Antibody recognition of a bacterial stress-response A/B barrel protein

An arginine on a β-strand, close to a helix bearing both acidic and basic side chains, marks this site on a bacterial stress-response A/B barrel domain-containing protein. The binder is an antibody Fv. Every structure and binding outcome described here is a computational prediction, not a measurement.

Target: MLHHIVLFTWNDKVPAGHPAIAANELRQYAATLDGLVSYHCGPNAGHTPTAADFAVSAVFEDVAAWHAYDTADEHNRIRAEIFGPYVATRSVIQFDS

Starting antibody: VH: QVQLVQSGAEVKKPGASVKVSCKASGYTFTSYLINWVRQAPGQGLEWMGWIVPSIGMADYAQKVQGRVTMTADTSTSTAYMDLRSLRSDDTAVYYCARPGIYGWFFDMDVWGQGTTVTVSS VL: DIVMTQTPLSLSVTPGQPASISCKSSQSLLHGFVDNNLYWYLQKPGQPPQLLIYELSNRASGVPDRFSGSGSGTDFTLKISRVEAEDVGIYYCMQTKNGEATFGQGTKVEIK

This is the structural model for those sequences.
Amino acid sequence: MLHHIVLFTWNDKVPAGHPAIAANELRQYAATLDGLVSYHCGPNAGHTPTAADFAVSAVFEDVAAWHAYDTADEHNRIRAEIFGPYVATRSVIQFDS
Amino acid sequence: QVQLVQSGAEVKKPGASVKVSCKASGYTFTSYLINWVRQAPGQGLEWMGWIVPSIGMADYAQKVQGRVTMTADTSTSTAYMDLRSLRSDDTAVYYCARPGIYGWFFDMDVWGQGTTVTVSS
Amino acid sequence: DIVMTQTPLSLSVTPGQPASISCKSSQSLLHGFVDNNLYWYLQKPGQPPQLLIYELSNRASGVPDRFSGSGSGTDFTLKISRVEAEDVGIYYCMQTKNGEATFGQGTKVEIK
């Protein structure tokens, strides 16, 4: 199984309430996918000092399932429309289990 | 194939406006933003801003804020950059560019051929 | 605004020899612990720019492994391990902190 984790920080243009919108868009998209074992995303819970503002934690059955998720037009729409205007930085890690 | 094809060269007088078009093909136009970058003769590259075609939202570089409008027509898969109140230092080649999927919106891996805009009195 | 300063502005390289281009930002490109707000572009003569390196050190598709990007904070480097004739052109670094892009002034690479 392939673990896919993304950490985001927002820029100074992000409106209040936007992290909840972003999480909802991602969850709606994730609900349409095959080969997805688990999908969790949301804003920093605020319990520890950290630079990251928002995270995605996904598990795919294999690399092909992740590639289909990553290259789909709906994923690219969410990136351009929901994330692109408001993200300052993005960091990605993937690992196998 | 993914392509961006831009409108032809323009010659303008100071104070006029120019509207450069960028027609996209070979991909889903509404799934990617479009960056605009210009280059004055013998000079470096200057980012001008970007547009999200699906919602018409744009963000502009501070240097051109107030003089530029970026728009998109999703029915023709065409992005536009309209620069107003032209000055001689707006003489440049204007590029549209699309990001890839592995970077973050500034990994511009598809570029238009460029549109030369000359502003002379 | 973040100013990007490249050195050298011009360099002439014997084919097969290494080249190194420095890019310095006027402020740290670090955001939290993430330091990937840097890109490298090549503009070959008569062509639009082409992406070389995205997010600090990742080579774009089709870019040979003789190109490598590195750095952190305010200091960044593009290295070409062995310069070839096809590498002639102007190299630009670009910062993307806070969702705006700023290019360096460019480094012209020529073959001697």

Numbering is sequential along each chain. Antibody residues are labelled heavy-chain or light-chain, and unlabelled residues belong to the target.

In the starting model the arginine, R90, pairs with light-chain E55 and lies against heavy-chain W104. The first two heavy-chain loops follow the helical surface from D73 past E81 to P85, while the first light-chain loop covers the strands around T9 and T89. Each step is compared with the template, the best design so far, and its substitutions are carried forward only if it ranks better.

Step 1. Heavy-chain V52I leaves predicted binding unchanged. The valine in CDR-H2 rests against E81, and isoleucine, one carbon larger, also reaches P85. There seems to be room for the extra carbon but little reward for it.

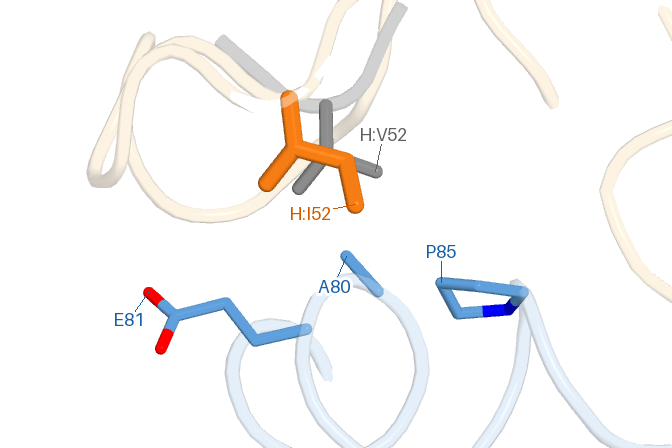
Heavy-chain V52I, with the old side chain in gray, the new one in orange, and target A80, E81 and P85 in blue. These views use one predicted model apiece and draw its polar contacts as dashes; only those that persist from model to model count as bonds in the text.

Step 2. Light-chain E55G ranks worse. Glycine removes the CDR-L2 carboxylate that forms a salt bridge with R90, and the complex can no longer be modelled reliably. The lost charge may contribute, but so may the backbone freedom that glycine introduces.

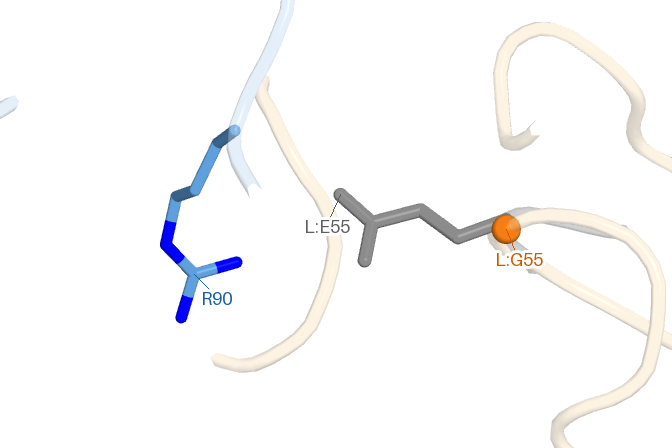
Light-chain E55G beside target R90.

Step 3. Heavy-chain W104I + light-chain H31T is expected to hurt. In the template, the CDR-H3 tryptophan sits among F8, F83, V87 and R90, and the CDR-L1 histidine covers T9, A88 and T89. Smaller, branched side chains probably cannot replace these flat rings, although the variant's placement is uncertain and neither substitution can be blamed alone.

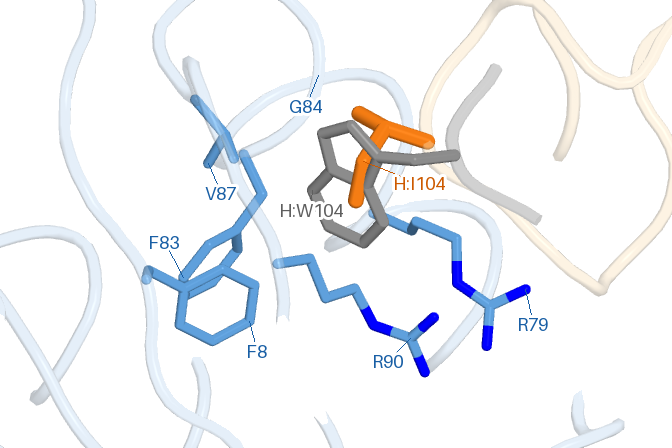
Heavy-chain W104I among target F8, F83, V87 and R90.

Step 4. Heavy-chain M57K + heavy-chain I101G is predicted to be harmless. Lysine keeps the methionine's contact with Y86 but not P85. In CDR-H3, glycine gives up the isoleucine's contact with T71 and its backbone hydrogen bond to R79. Gains elsewhere, including a salt bridge from light-chain E100 to K13, may compensate.

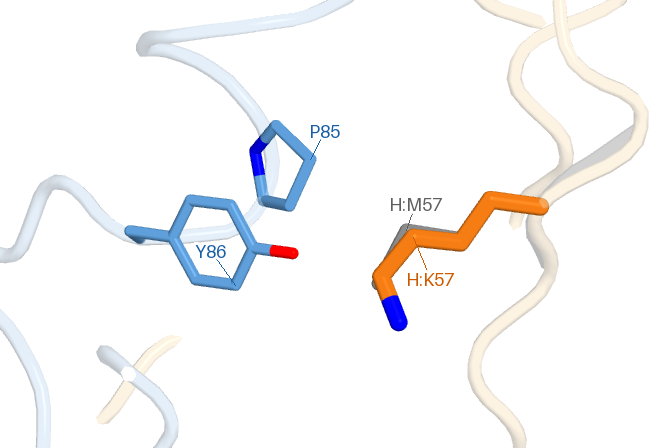
Heavy-chain M57K near target P85 and Y86.

Step 5. With heavy-chain L33H + heavy-chain G103N + light-chain T96N, predicted binding is reduced. Beforehand, the leucine only grazes A80, the threonine has no lasting target contact, and the glycine's backbone hydrogen-bonds to R79. A side chain in place of that glycine could distort CDR-H3, but no dependable structure emerges to identify the cause.

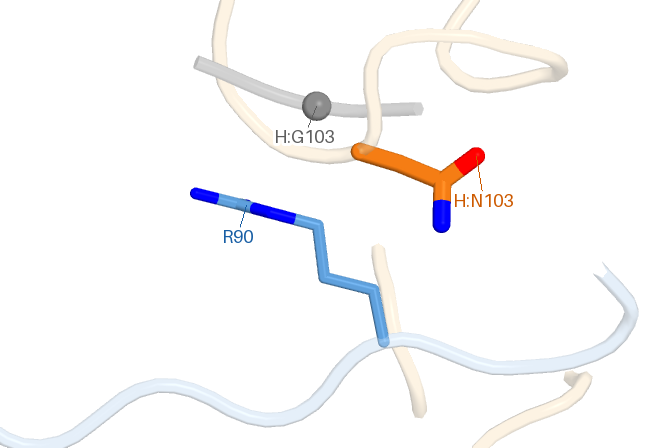
Heavy-chain G103N with target R90.

Step 6. Heavy-chain T28P + heavy-chain I55Y ranks far worse. Proline lacks the hydroxyl of the CDR-H1 threonine, which hydrogen-bonds to D73, and tyrosine is much larger than the CDR-H2 isoleucine lying against E81. A constrained backbone, crowding or both could be responsible, and the model is too uncertain to distinguish them.

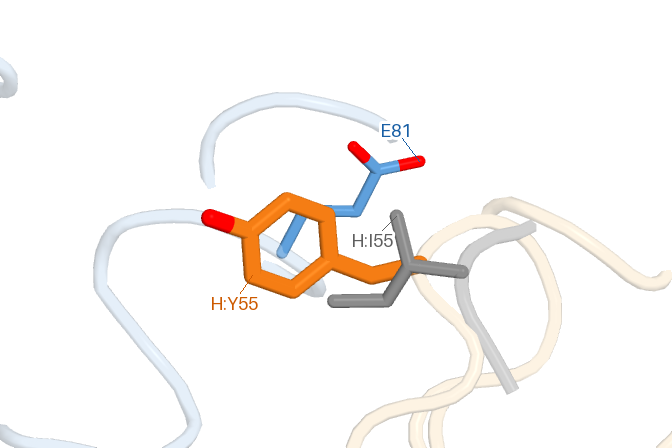
Heavy-chain I55Y beside target E81.

Step 7. Heavy-chain L33N + heavy-chain F105I + light-chain F33G improves predicted binding. Asparagine settles against A80, which leucine only brushed. Isoleucine touches G84 and P85, whereas the CDR-H3 phenylalanine lay over R79, A80 and G84. The light-chain glycine replaces a ring with no stable target partner and just reaches A51. The backbone bond from heavy-chain G103 to R79 is lost. The credit cannot be divided, and all three substitutions enter the template.

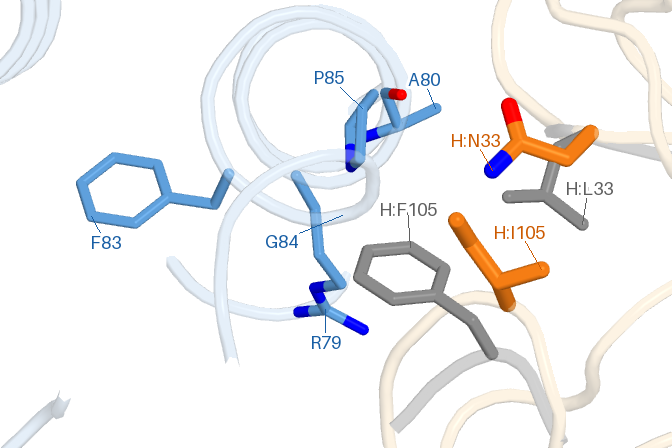
Heavy-chain F105I + heavy-chain L33N with target R79, A80, G84 and P85.

Step 8. Heavy-chain S31Y is predicted to be harmful. The CDR-H1 serine hydrogen-bonds to the backbone of D73 and touches N76. Tyrosine spreads over D73, N76 and R77 without that bond, and heavy-chain T28 loses its hold on D73. The large, rigid ring may fit poorly where the loop approaches the helix.

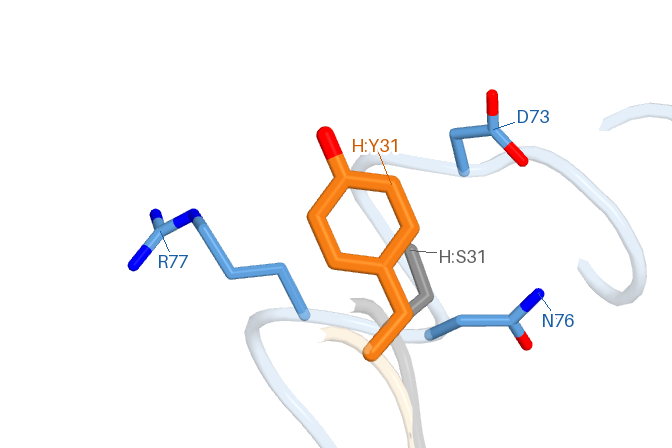
Heavy-chain S31Y near target D73, N76 and R77.

Step 9. Light-chain H31G ranks worse. In this template, histidine hydrogen-bonds to T9 and lies over A88 and T89, whereas glycine merely skims T89 and S91. Heavy-chain I101 also loses its backbone bond to R79. As the only substitution, this suggests that the histidine helps seat CDR-L1 on the strands.

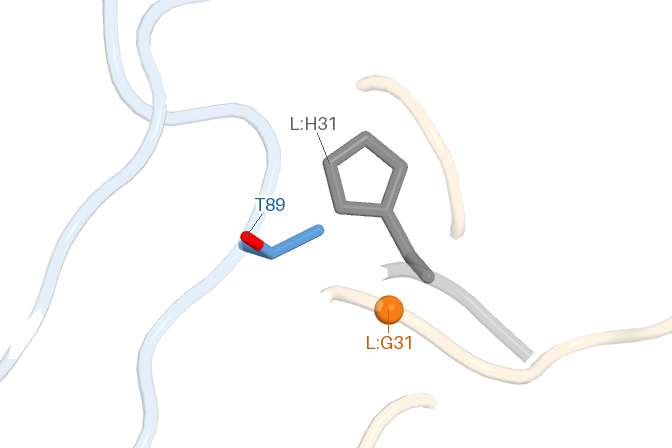
Light-chain H31G beside target T89, with the old binder superimposed on the new pose.

Step 10. Predicted binding is greatly reduced by heavy-chain W50L + heavy-chain W104D + light-chain N36F. In the template, heavy-chain W50 covers P85, heavy-chain W104 nestles among F8, R79, F83, G84 and R90, and light-chain N36 hydrogen-bonds to the R90 backbone. The variant has no trustworthy placement. Burying a carboxylate beside phenylalanines is plausibly costly even with arginines nearby, though the other substitutions may share the blame.

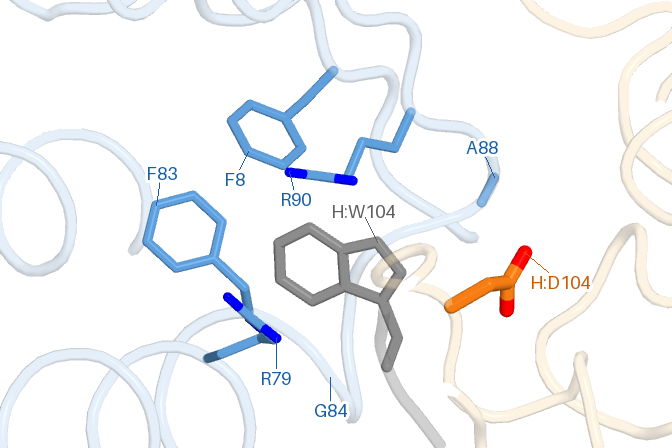
Heavy-chain W104D among target F8, R79, F83 and R90.

Step 11. Light-chain G33L + light-chain E55S ranks level with the template. Leucine makes fuller contact with A51, while serine forfeits the salt bridge to R90. Either the added packing offsets that loss, or the bridge matters little and the harm in step 2 owes more to glycine itself.

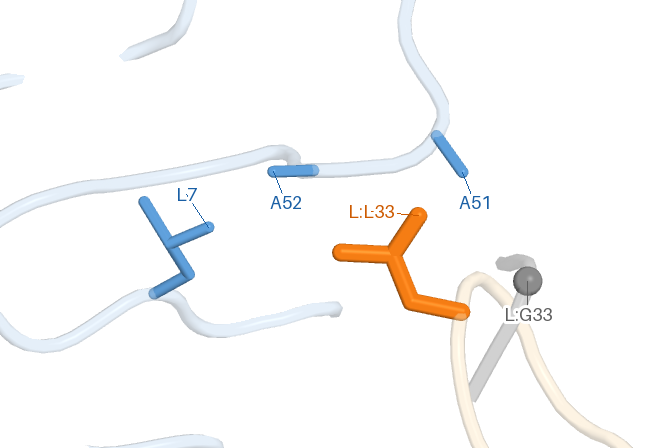
Light-chain G33L near target L7, A51 and A52.

Step 12. Heavy-chain S31L is expected neither to help nor to hurt. Leucine leans on D73 and R77, and both the serine's hydrogen bond and the contacts of heavy-chain T28 with D73 disappear. The same losses occur in step 8, so tyrosine's size or shape is the likelier cause of the penalty there.

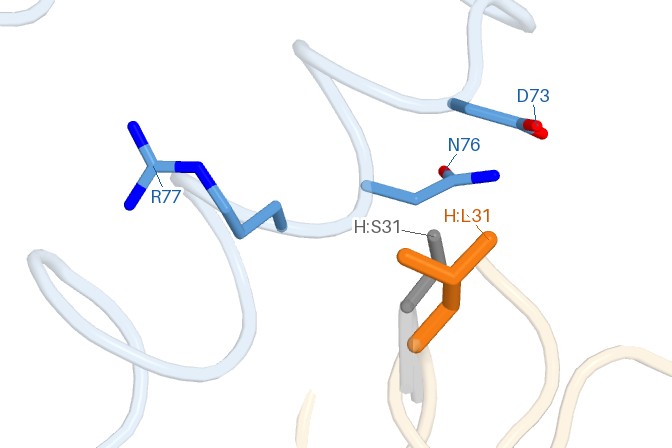
Heavy-chain S31L with target D73, N76 and R77.

Step 13. Light-chain V34F + light-chain N37Q + light-chain G99S leaves predicted binding about the same. Phenylalanine extends the valine's contact with T89 to L7 and S91. Glutamine trades a hydrogen bond to the A88 backbone for packing against A88 and T89. Serine, replacing a glycine that hardly meets the target, bonds to N11 and the backbones of G84 and V87. Meanwhile heavy-chain N33 leaves A80 and heavy-chain I101 loses its bond to R79, perhaps cancelling the gains.

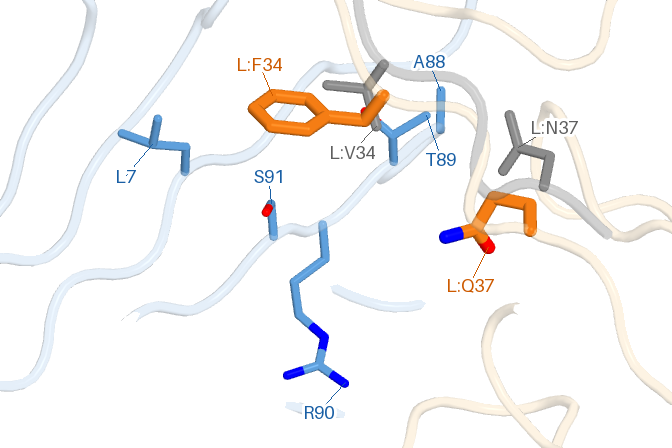
Light-chain V34F + light-chain N37Q beside target L7, A88, T89 and S91.

Step 14. Heavy-chain I105F + light-chain N37Q is predicted to be harmless, and the template stands. The restored phenylalanine adds A80 to the isoleucine's contacts with G84 and P85, while heavy-chain N33 loses A80. Glutamine here keeps the bond to the A88 backbone and also touches T89. Much the same surface remains covered, which may explain the tie.

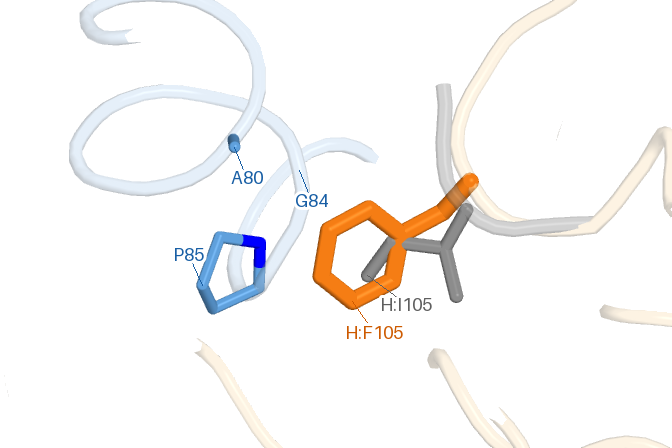
Heavy-chain I105F with target A80, G84 and P85.

Step 15. Heavy-chain S54R + heavy-chain D59P + light-chain H31Y ranks worse. Arginine turns the serine's hydrogen bond with E81 into a salt bridge, but brings positive charge close to R77. Proline removes the aspartate's salt bridge to K13. Tyrosine still covers A88 and T89 and bonds to T89 through its backbone, but lacks the histidine's bond to T9. Each substitution thus has a plausible cost, and none is isolated.

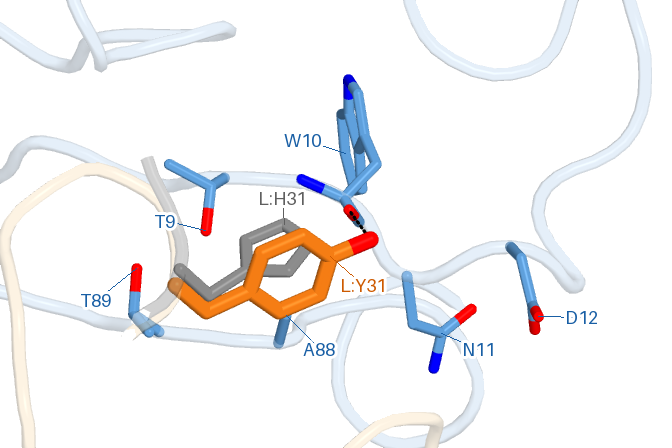
Light-chain H31Y near target T9, A88 and T89.

Step 16. Heavy-chain D59E + heavy-chain I105F is expected to help, and both join the template. Glutamate keeps the salt bridge from CDR-H2 to K13, and its longer chain also lies against the lysine. Phenylalanine again spans A80, G84 and P85 as heavy-chain N33 leaves A80. The tie in step 14 points toward glutamate as the useful difference, although it is never tested alone.

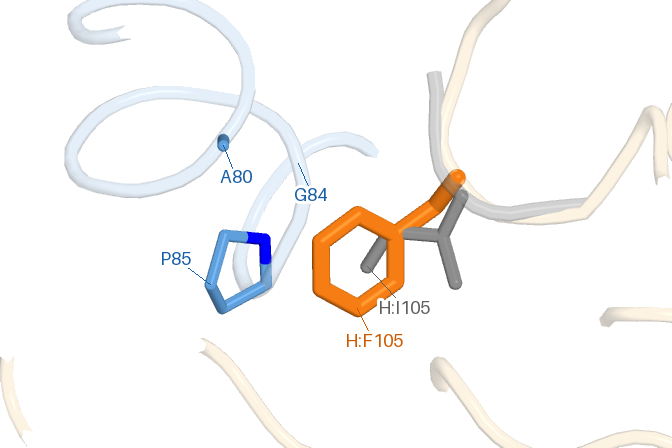
Heavy-chain I105F beside target A80, G84 and P85.

Step 17. Light-chain K97F ranks better and is carried forward. Neither lysine nor phenylalanine makes a lasting target contact from this CDR-L3 position. Its neighbour, light-chain N98, now hydrogen-bonds to the D12 backbone and rests against D12 and K13. The effect therefore appears indirect: the ring may reshape the loop, or removing a positive charge may ease its approach to K13.

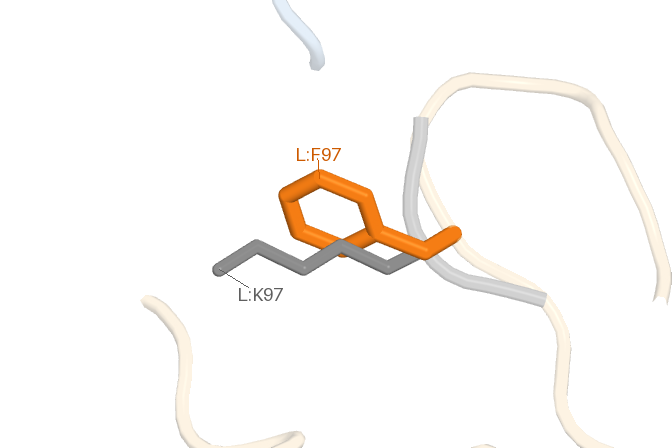
Light-chain K97F, with no target residue near enough to be drawn.

The design from step 17 is the best overall, ranking far better than the start, and its interface is predicted with confidence. It carries heavy-chain L33N + heavy-chain D59E + light-chain F33G + light-chain K97F, with heavy-chain position 105 back at phenylalanine.

Final antibody: VH: QVQLVQSGAEVKKPGASVKVSCKASGYTFTSYNINWVRQAPGQGLEWMGWIVPSIGMAEYAQKVQGRVTMTADTSTSTAYMDLRSLRSDDTAVYYCARPGIYGWFFDMDVWGQGTTVTVSS VL: DIVMTQTPLSLSVTPGQPASISCKSSQSLLHGGVDNNLYWYLQKPGQPPQLLIYELSNRASGVPDRFSGSGSGTDFTLKISRVEAEDVGIYYCMQTFNGEATFGQGTKVEIK

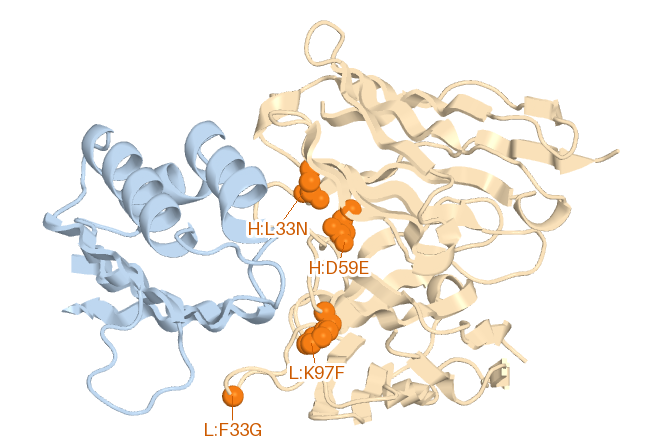
The final complex, with the target in pale blue, the binder in pale orange and the side chains that differ from the start as orange spheres.

At the centre of this site, the predictions favor a large aromatic residue, heavy-chain W104, against F8, F83 and the arginines R79 and R90. Nonpolar side chains at heavy-chain positions 50, 57 and 105 cover the adjoining surface around P85, with some latitude at the last two. On the strands they favor histidine at light-chain position 31, which both packs and hydrogen-bonds. Around K13 they favor acidic partners, heavy-chain E59 and light-chain E100, together with phenylalanine over lysine at light-chain position 97. Along the helix, heavy-chain T28, S31, Y32 and S54 supply hydrogen bonds, though those to D73 can be exchanged for leucine packing.

The clearest things to avoid are glycine at light-chain positions 31 and 55 and tyrosine at heavy-chain position 31. Evidence from combined substitutions also cautions against replacing the central tryptophan, placing prolines at heavy-chain positions 28 and 59, and putting bulky residues at heavy-chain positions 54 and 55, beside E81. Added contact does not by itself improve predicted binding, so each substitution is best judged together with what its neighbours gain and lose.